Substitutions in a minibinder against an SMP-30/gluconolactonase/LRE family protein

The binder covered a patch of strands and adjoining loops on a bacterial SMP-30/gluconolactonase/LRE family protein. This surface offered nonpolar side chains and exposed backbone, with charged residues around the rim. All structures and outcomes described here were computed, and none was measured.

Target: MNEGGEEHRYDHRHRSLTGDIYFTDPPYGLRQPDGSFVGQELDCYGVYRCSPADGRLTLLIDDFVRPNGLVLNAAETQLFICDTERHHVRVFDMGADGTLRNGRVFVELTHADLVGRPDGMKMDVEGNLYVAGSTPEGLWVFNPEGRLIGLIGVPEGPANLAWGGVDWKTLFVTARTSVYRIPMKVAGMPVAL

Starting binder: MSKYPQELLDLFDLDEDDEDIEIEEEEYEKESGGVTYTVFEVTVRKNGKLSYTAIVMFPPDEE

Here is the predicted structure of the unmutated complex.
Amino acid sequence: MNEGGEEHRYDHRHRSLTGDIYFTDPPYGLRQPDGSFVGQELDCYGVYRCSPADGRLTLLIDDFVRPNGLVLNAAETQLFICDTERHHVRVFDMGADGTLRNGRVFVELTHADLVGRPDGMKMDVEGNLYVAGSTPEGLWVFNPEGRLIGLIGVPEGPANLAWGGVDWKTLFVTARTSVYRIPMKVAGMPVAL
Amino acid sequence: MSKYPQELLDLFDLDEDDEDIEIEEEEYEKESGGVTYTVFEVTVRKNGKLSYTAIVMFPPDEE
């Protein structure tokens, strides 16, 4: 369900190098190829692709319980998508035609007695995956092989994160009322211009 | 220090000589599900305010 006060949906999309936009949860008012609107009163949250050239919207995956943040790897050969209610991140192989195949669990947000609820996700240029969420409040950090290398805590529970700074080495962690900045030795993946 | 904490810590650009930055390190044990974890926690404050923490939890007896 989309809450009317604070917005999360604009942060859960990724534009590919071909210009297609991948996102989770349909925006309200989003028109399907058949002219209908989907998802507002249903439990069918999905992973979508929009082709900006013709406006075509395609439902790619419908078996997530609560799909949330997503990110492409640098080569755009894999799409990582978290499920807030399953407490994991799935990875999909991406075909040249934009289709997703071979979905599998990449990482679990479980460690000791912690069970994470993932929200936003980003990658750095070395392939480390940063997953924001609650329980605990903070970021889970996984290396490229999918091993949890630790947690980053911030004072106010984050919903998302972004790379910035002139050298892309500033990790901004965004919460409802706060933005935290963390200087990093590694650069994040630049946002496509 | 074991490779687990170093892998996370190596990602941060942390300047110990910055007068505005205070760094605290703690090591303690935490029980979870019958397993005793060693917790390494770094707390970074800027101008006296909590900025972030870096936390690594690993089982202590995997030799």

The binder had 63 residues, so every residue numbered above 100 belongs to the target. The binder's first helix and following loop lay over I149, I152 and I182 to K185. Its third strand paired with the backbone of L151 and G153, while its first two strands met A112 and D113. Each step altered the best design so far, called the template.

1. With S32R and T53L, predicted affinity fell sharply relative to the template. S32 had packed on A112 and D113 and hydrogen-bonded to the D113 backbone, whereas the arginine formed a salt bridge with E137. L53 lost the threonine's hydrogen bonds to G153, and the salt bridge from K30 to D113 disappeared. One new ion pair apparently could not replace these attachments.

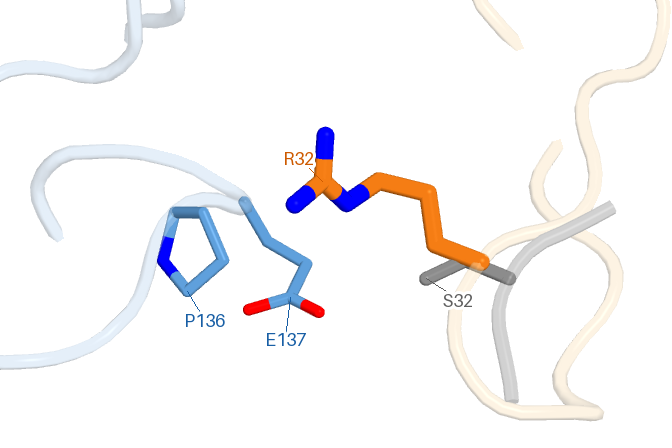
S32R near target P136 and E137, with the old binder laid onto the new pose (old side chain gray, new orange, target residues blue). Throughout, dashed lines are the polar contacts of just the one model drawn; only those that persist from model to model count as bonds in the text.

2. L8E with D13T seemed to hurt predicted binding badly. No reliable pose emerged. Helix residue L8 had rested on V141, I149 and G150, and loop residue D13 had lain along P183 to K185. Burying a carboxylate in the leucine's nonpolar site would plausibly be costly, although the threonine may have contributed.

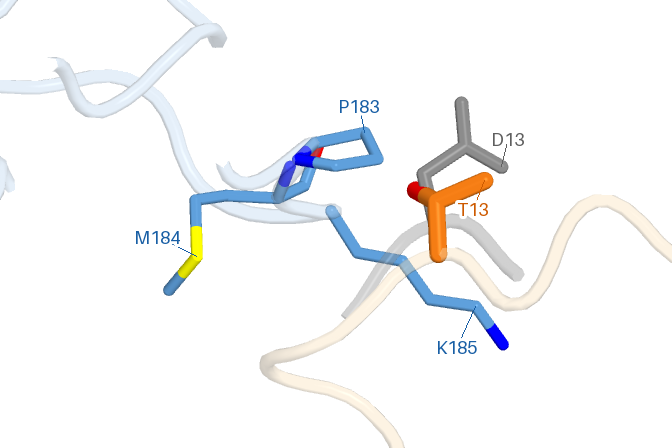
D13T beside target P183, M184 and K185.

3. In the modelled complex, the D10E and F12Y variant bound far less favorably than the template. Position 10 only grazed K185 with either side chain. The tyrosine kept the phenylalanine's packing on I152 and I182 but lost M184. The binder shifted, gaining contacts with P183 and H111 while losing polar links to D113 and G153. The added hydroxyl may have suited this hydrophobic site poorly.

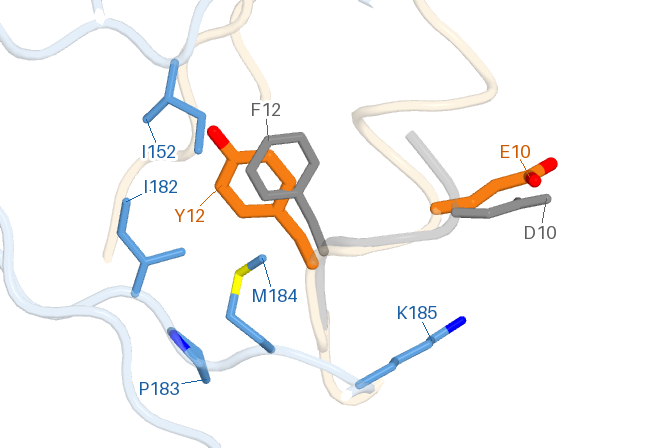
F12Y and D10E with target I152 and I182 to K185.

4. Predicted affinity dropped steeply after L11R and F12Y. L11, in the helix, had made a backbone hydrogen bond with K185, but the variant could not be placed with confidence. A second large loss involving Y12 cast suspicion on the tyrosine without clearing the arginine.

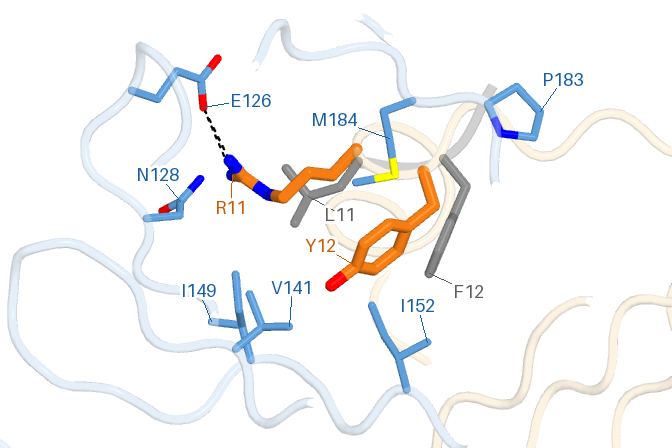
L11R and F12Y with nearby target residues, including E126, N128, I152 and M184.

5. T53Y with M57N looked very damaging to computed binding. Both sat in the third strand. Y53 packed on P155 instead of bonding to G153, and N57 touched L114 instead of holding H111. The shifted binder made new contacts around L114 but lost the K30 salt bridge, suggesting that extra packing was a poor trade for the original polar links.

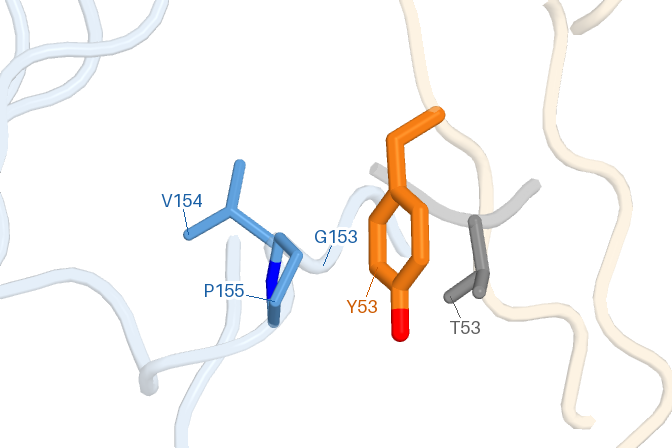
T53Y beside target G153, V154 and P155.

6. The variant carrying L8F and Y37L was modelled as binding much less well. F8 retained the leucine's contacts and added L151 and I152. In the second strand, however, L37 scarcely reached A112, where the tyrosine had packed. The K30 salt bridge and a T53 hydrogen bond also went. Either the bulkier ring at 8 or the missing ring at 37 could have unsettled the fit.

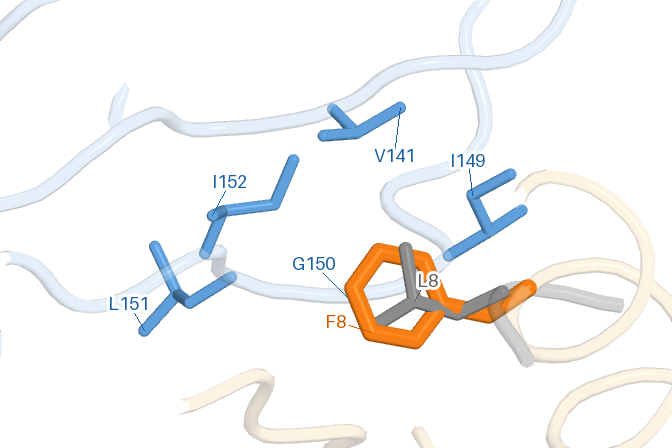
L8F against target V141 and I149 to I152.

7. Following D10F and F12W, expected affinity decreased greatly. There was no dependable pose to inspect. Since D10 had hardly touched the target, crowding of the tryptophan among I152, I182 and M184 was a reasonable guess, though an exposed phenylalanine at 10 could also have mattered.

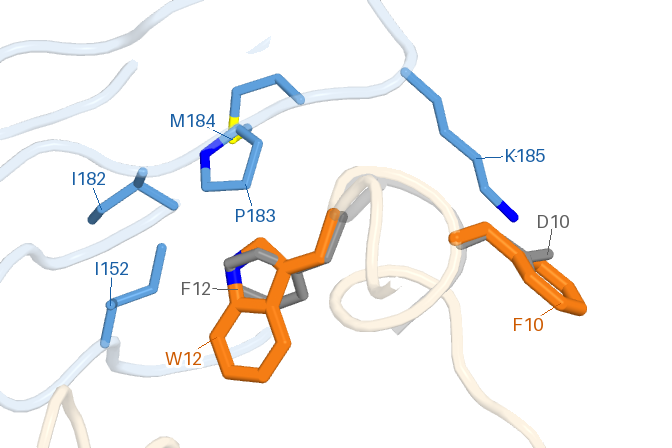
F12W and D10F with target I152 and I182 to K185.

8. L11I with F12H appeared to weaken predicted binding severely. The pose was again uncertain. Histidine brought a polar ring to the phenylalanine's hydrophobic site, and the beta-branched isoleucine may have strained the helix where it bonded to K185. Their effects could not be separated.

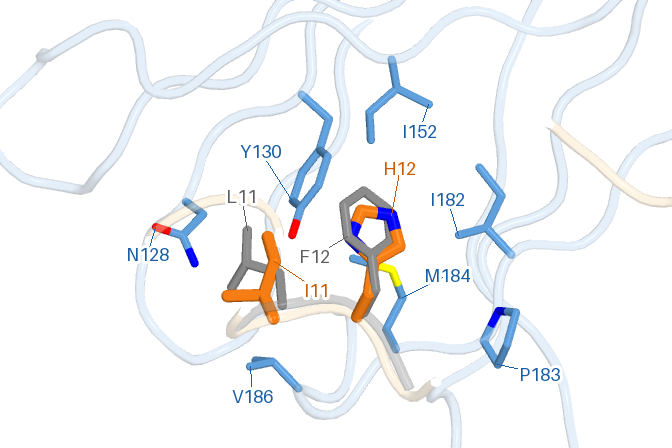
L11I and F12H with surrounding target residues, including Y130, I152, I182 and V186.

9. In the computed complex, the D15Q and S32A variant bound more favorably and became the template. Loop residue D15 had made no steady contact, whereas the glutamine packed on P183. A32 still fitted against A112 and D113, so the serine's hydrogen bond seemed dispensable. L11 gained contact with V186, and D13 stopped packing on K185. The longer, neutral side chain at 15 may have helped, but neither substitution was tried alone.

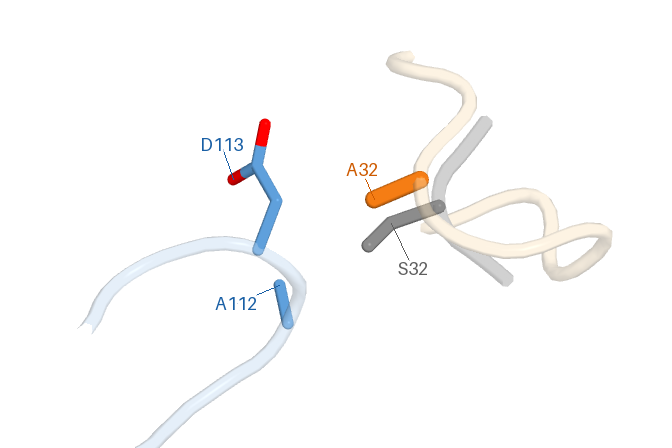
S32A against target A112 and D113.

10. Predicted affinity increased with L8M and P60K, and both were carried forward. The methionine kept I149 and G150 and exchanged V141 for L151, perhaps because its flexible chain could follow the target strand. Position 60 made no lasting contact before or after, so any contribution from the lysine was not explained by contacts.

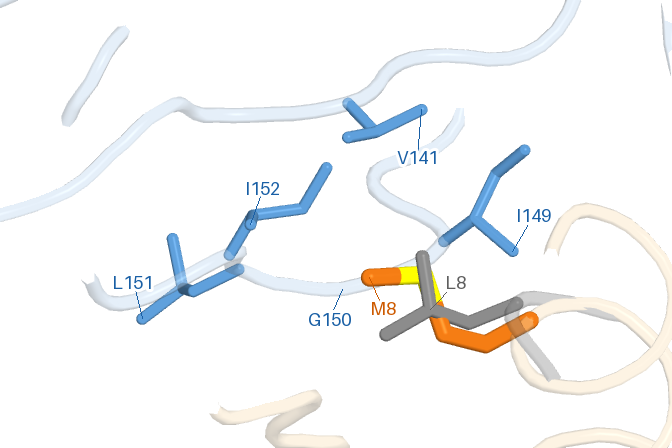
L8M against target V141 and I149 to I152.

11. L11K with F12V seemed neutral for predicted binding, and the template stayed. K11 preserved the backbone bond to K185, formed a salt bridge with E126 and packed on I149 and V186. V12 only brushed the site the phenylalanine had filled, while M8 reached I152 and L9 bonded to K185. These gains may have offset the missing ring.

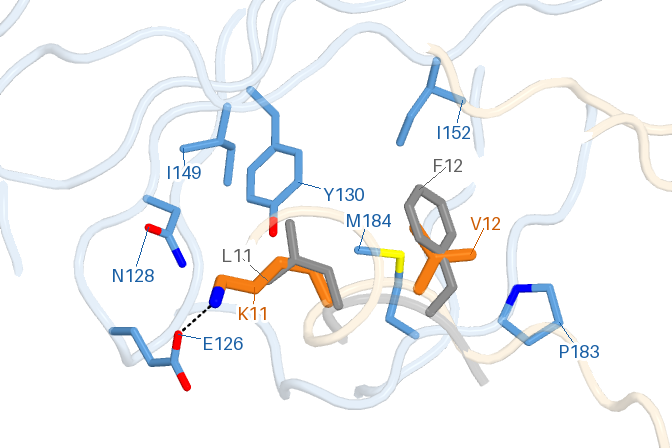
L11K and F12V with nearby target residues, including E126, I149, I152 and M184.

12. The L11Y and L50K variant bound far less favorably in the model. Y11 kept the K185 bond and added hydrogen bonds to E126 and N128, while third-strand K50 packed on P155 as the leucine had. The contacts did not explain the loss, though placing a charge against proline may have been costly.

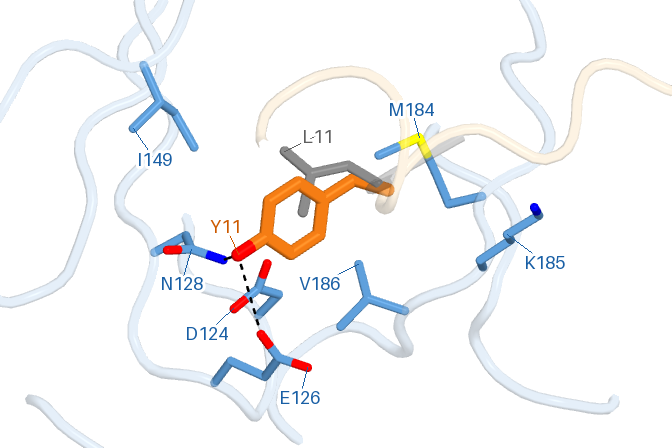
L11Y among target residues including E126, N128, I149 and V186.

13. Computed affinity was roughly maintained after Y4H and F12V, and neither was kept. Helix position 4 lost its marginal contact with R147. V12 packed only on M184, but M8 again reached I152, L9 bonded to K185, and L11 packed on I149. Neighbors thus seemed able to compensate for a smaller nonpolar residue at 12 without the lysine of step 11.

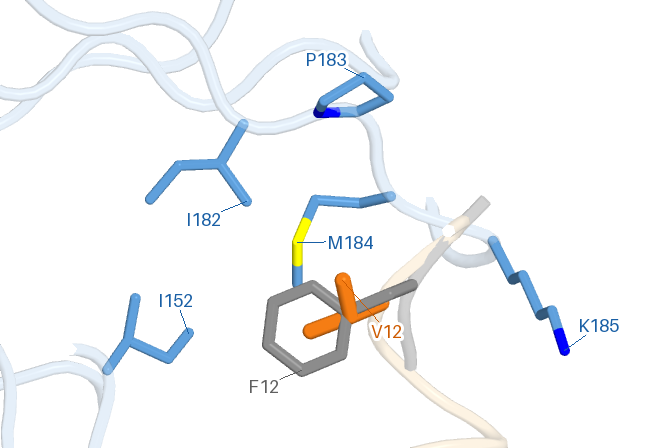
F12V with target I152 and I182 to K185.

14. Y52I with M57L appeared to cost a great deal of predicted binding. I52 packed on I182 as the tyrosine had, but L57 lost the methionine's backbone bond and packing at H111. T53 lost a hydrogen bond to G153, and Q15 left P183. The branched replacements may have seated the third strand less well.

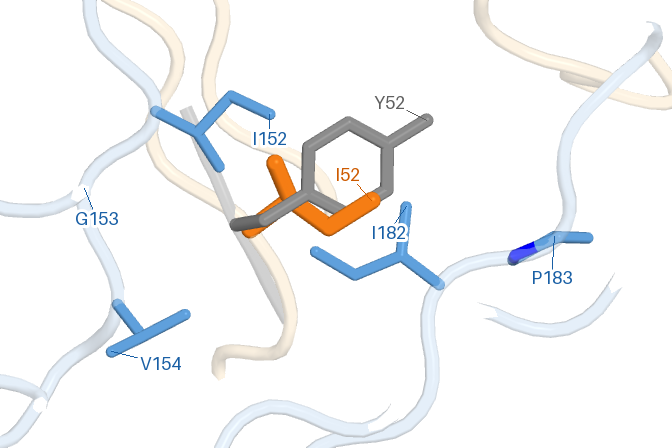
Y52I near target I152 to V154, I182 and P183.

15. The D13E and Q15N variant was modelled as binding about as well as the template, which was retained. E13 kept the backbone bond to P183 and added packing on K185, while the shorter N15 nearly lost contact with P183. A small gain and a small loss may have cancelled.

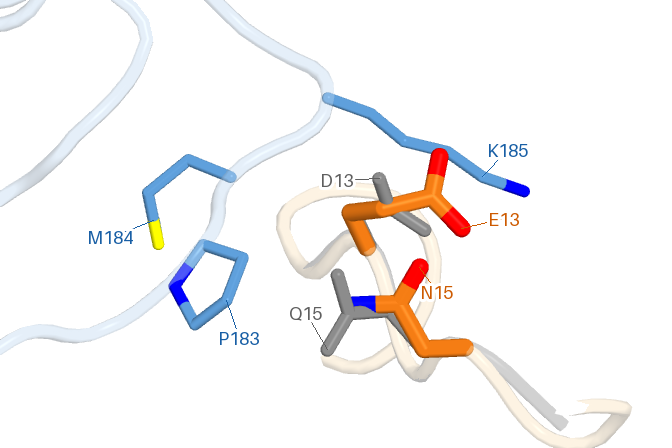
D13E and Q15N beside target P183, M184 and K185.

16. Expected affinity fell markedly with Y37V and V56L. V37 no longer reached A112, and third-strand position 56 lost its faint contact with I149. The K30 salt bridge went, along with packing by A32 and M57. As in step 6, removing the tyrosine coincided with a loosened hold on the H111 to D113 loop, suggesting that the ring supported it.

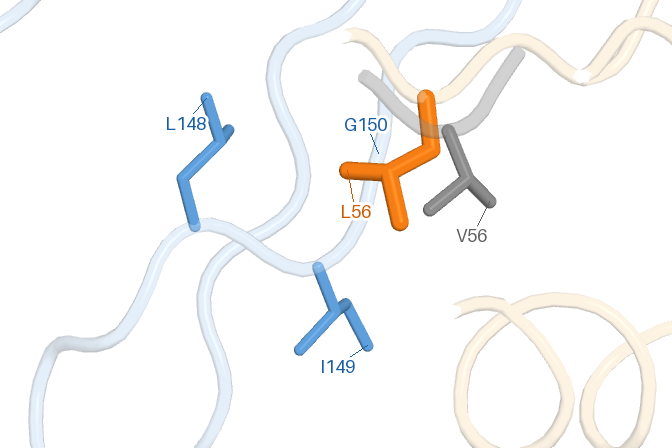
V56L near target L148, I149 and G150.

17. T53V with A54L looked strongly unfavorable for predicted binding. L54 packed on I182, whereas the alanine had just skimmed L151. However, the binder shifted, V53 lost the bonds to G153, and Q15, K30 and A32 all lost contacts. Valine resembles threonine without its hydroxyl, so that group may have mattered, although the larger leucine could itself have displaced the strand.

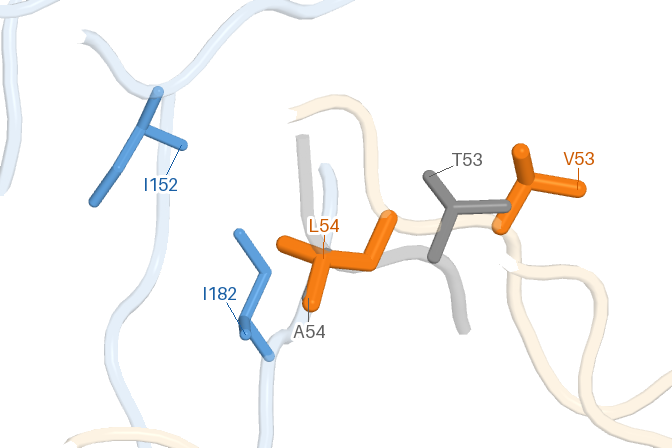
T53V and A54L near target I152 and I182, with the old binder laid onto the new pose.

The best design was the template from step 10, carrying L8M, D15Q, S32A and P60K. It was predicted to bind far better than the starting binder, with a confidently modelled interface.

Final binder: MSKYPQEMLDLFDLQEDDEDIEIEEEEYEKEAGGVTYTVFEVTVRKNGKLSYTAIVMFPKDEE

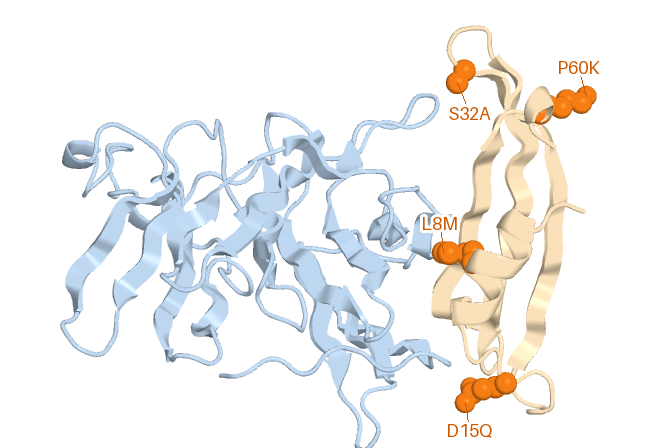
The final complex, with the target pale blue, the binder pale orange and side chains that differ from the start as orange spheres.

The predictions favored a binder whose third strand stayed paired with the target, through T53 with G153, I55 with L151 and M57 with H111. Every variant that replaced T53, M57 or Y37 did much worse. On the target's H111 to D113 loop, the favored arrangement was tyrosine at 37, a small residue at 32 and lysine at 30 facing D113.

Elsewhere the models preferred nonpolar packing: methionine at 8 along I149 to L151, phenylalanine at 12 among I152, I182 and M184, leucine at 50 on P155 and tyrosine at 52 on I182. Backbone bonds from positions 11 and 13, glutamine at 15 on P183, and E7 paired with R147 completed the interface. Valine was tolerated at 12. The changes to avoid appeared to be polar or larger rings at 12, a charge at 8, and added bulk that moved the third strand. Because substitutions always came in pairs, these preferences remained inferences.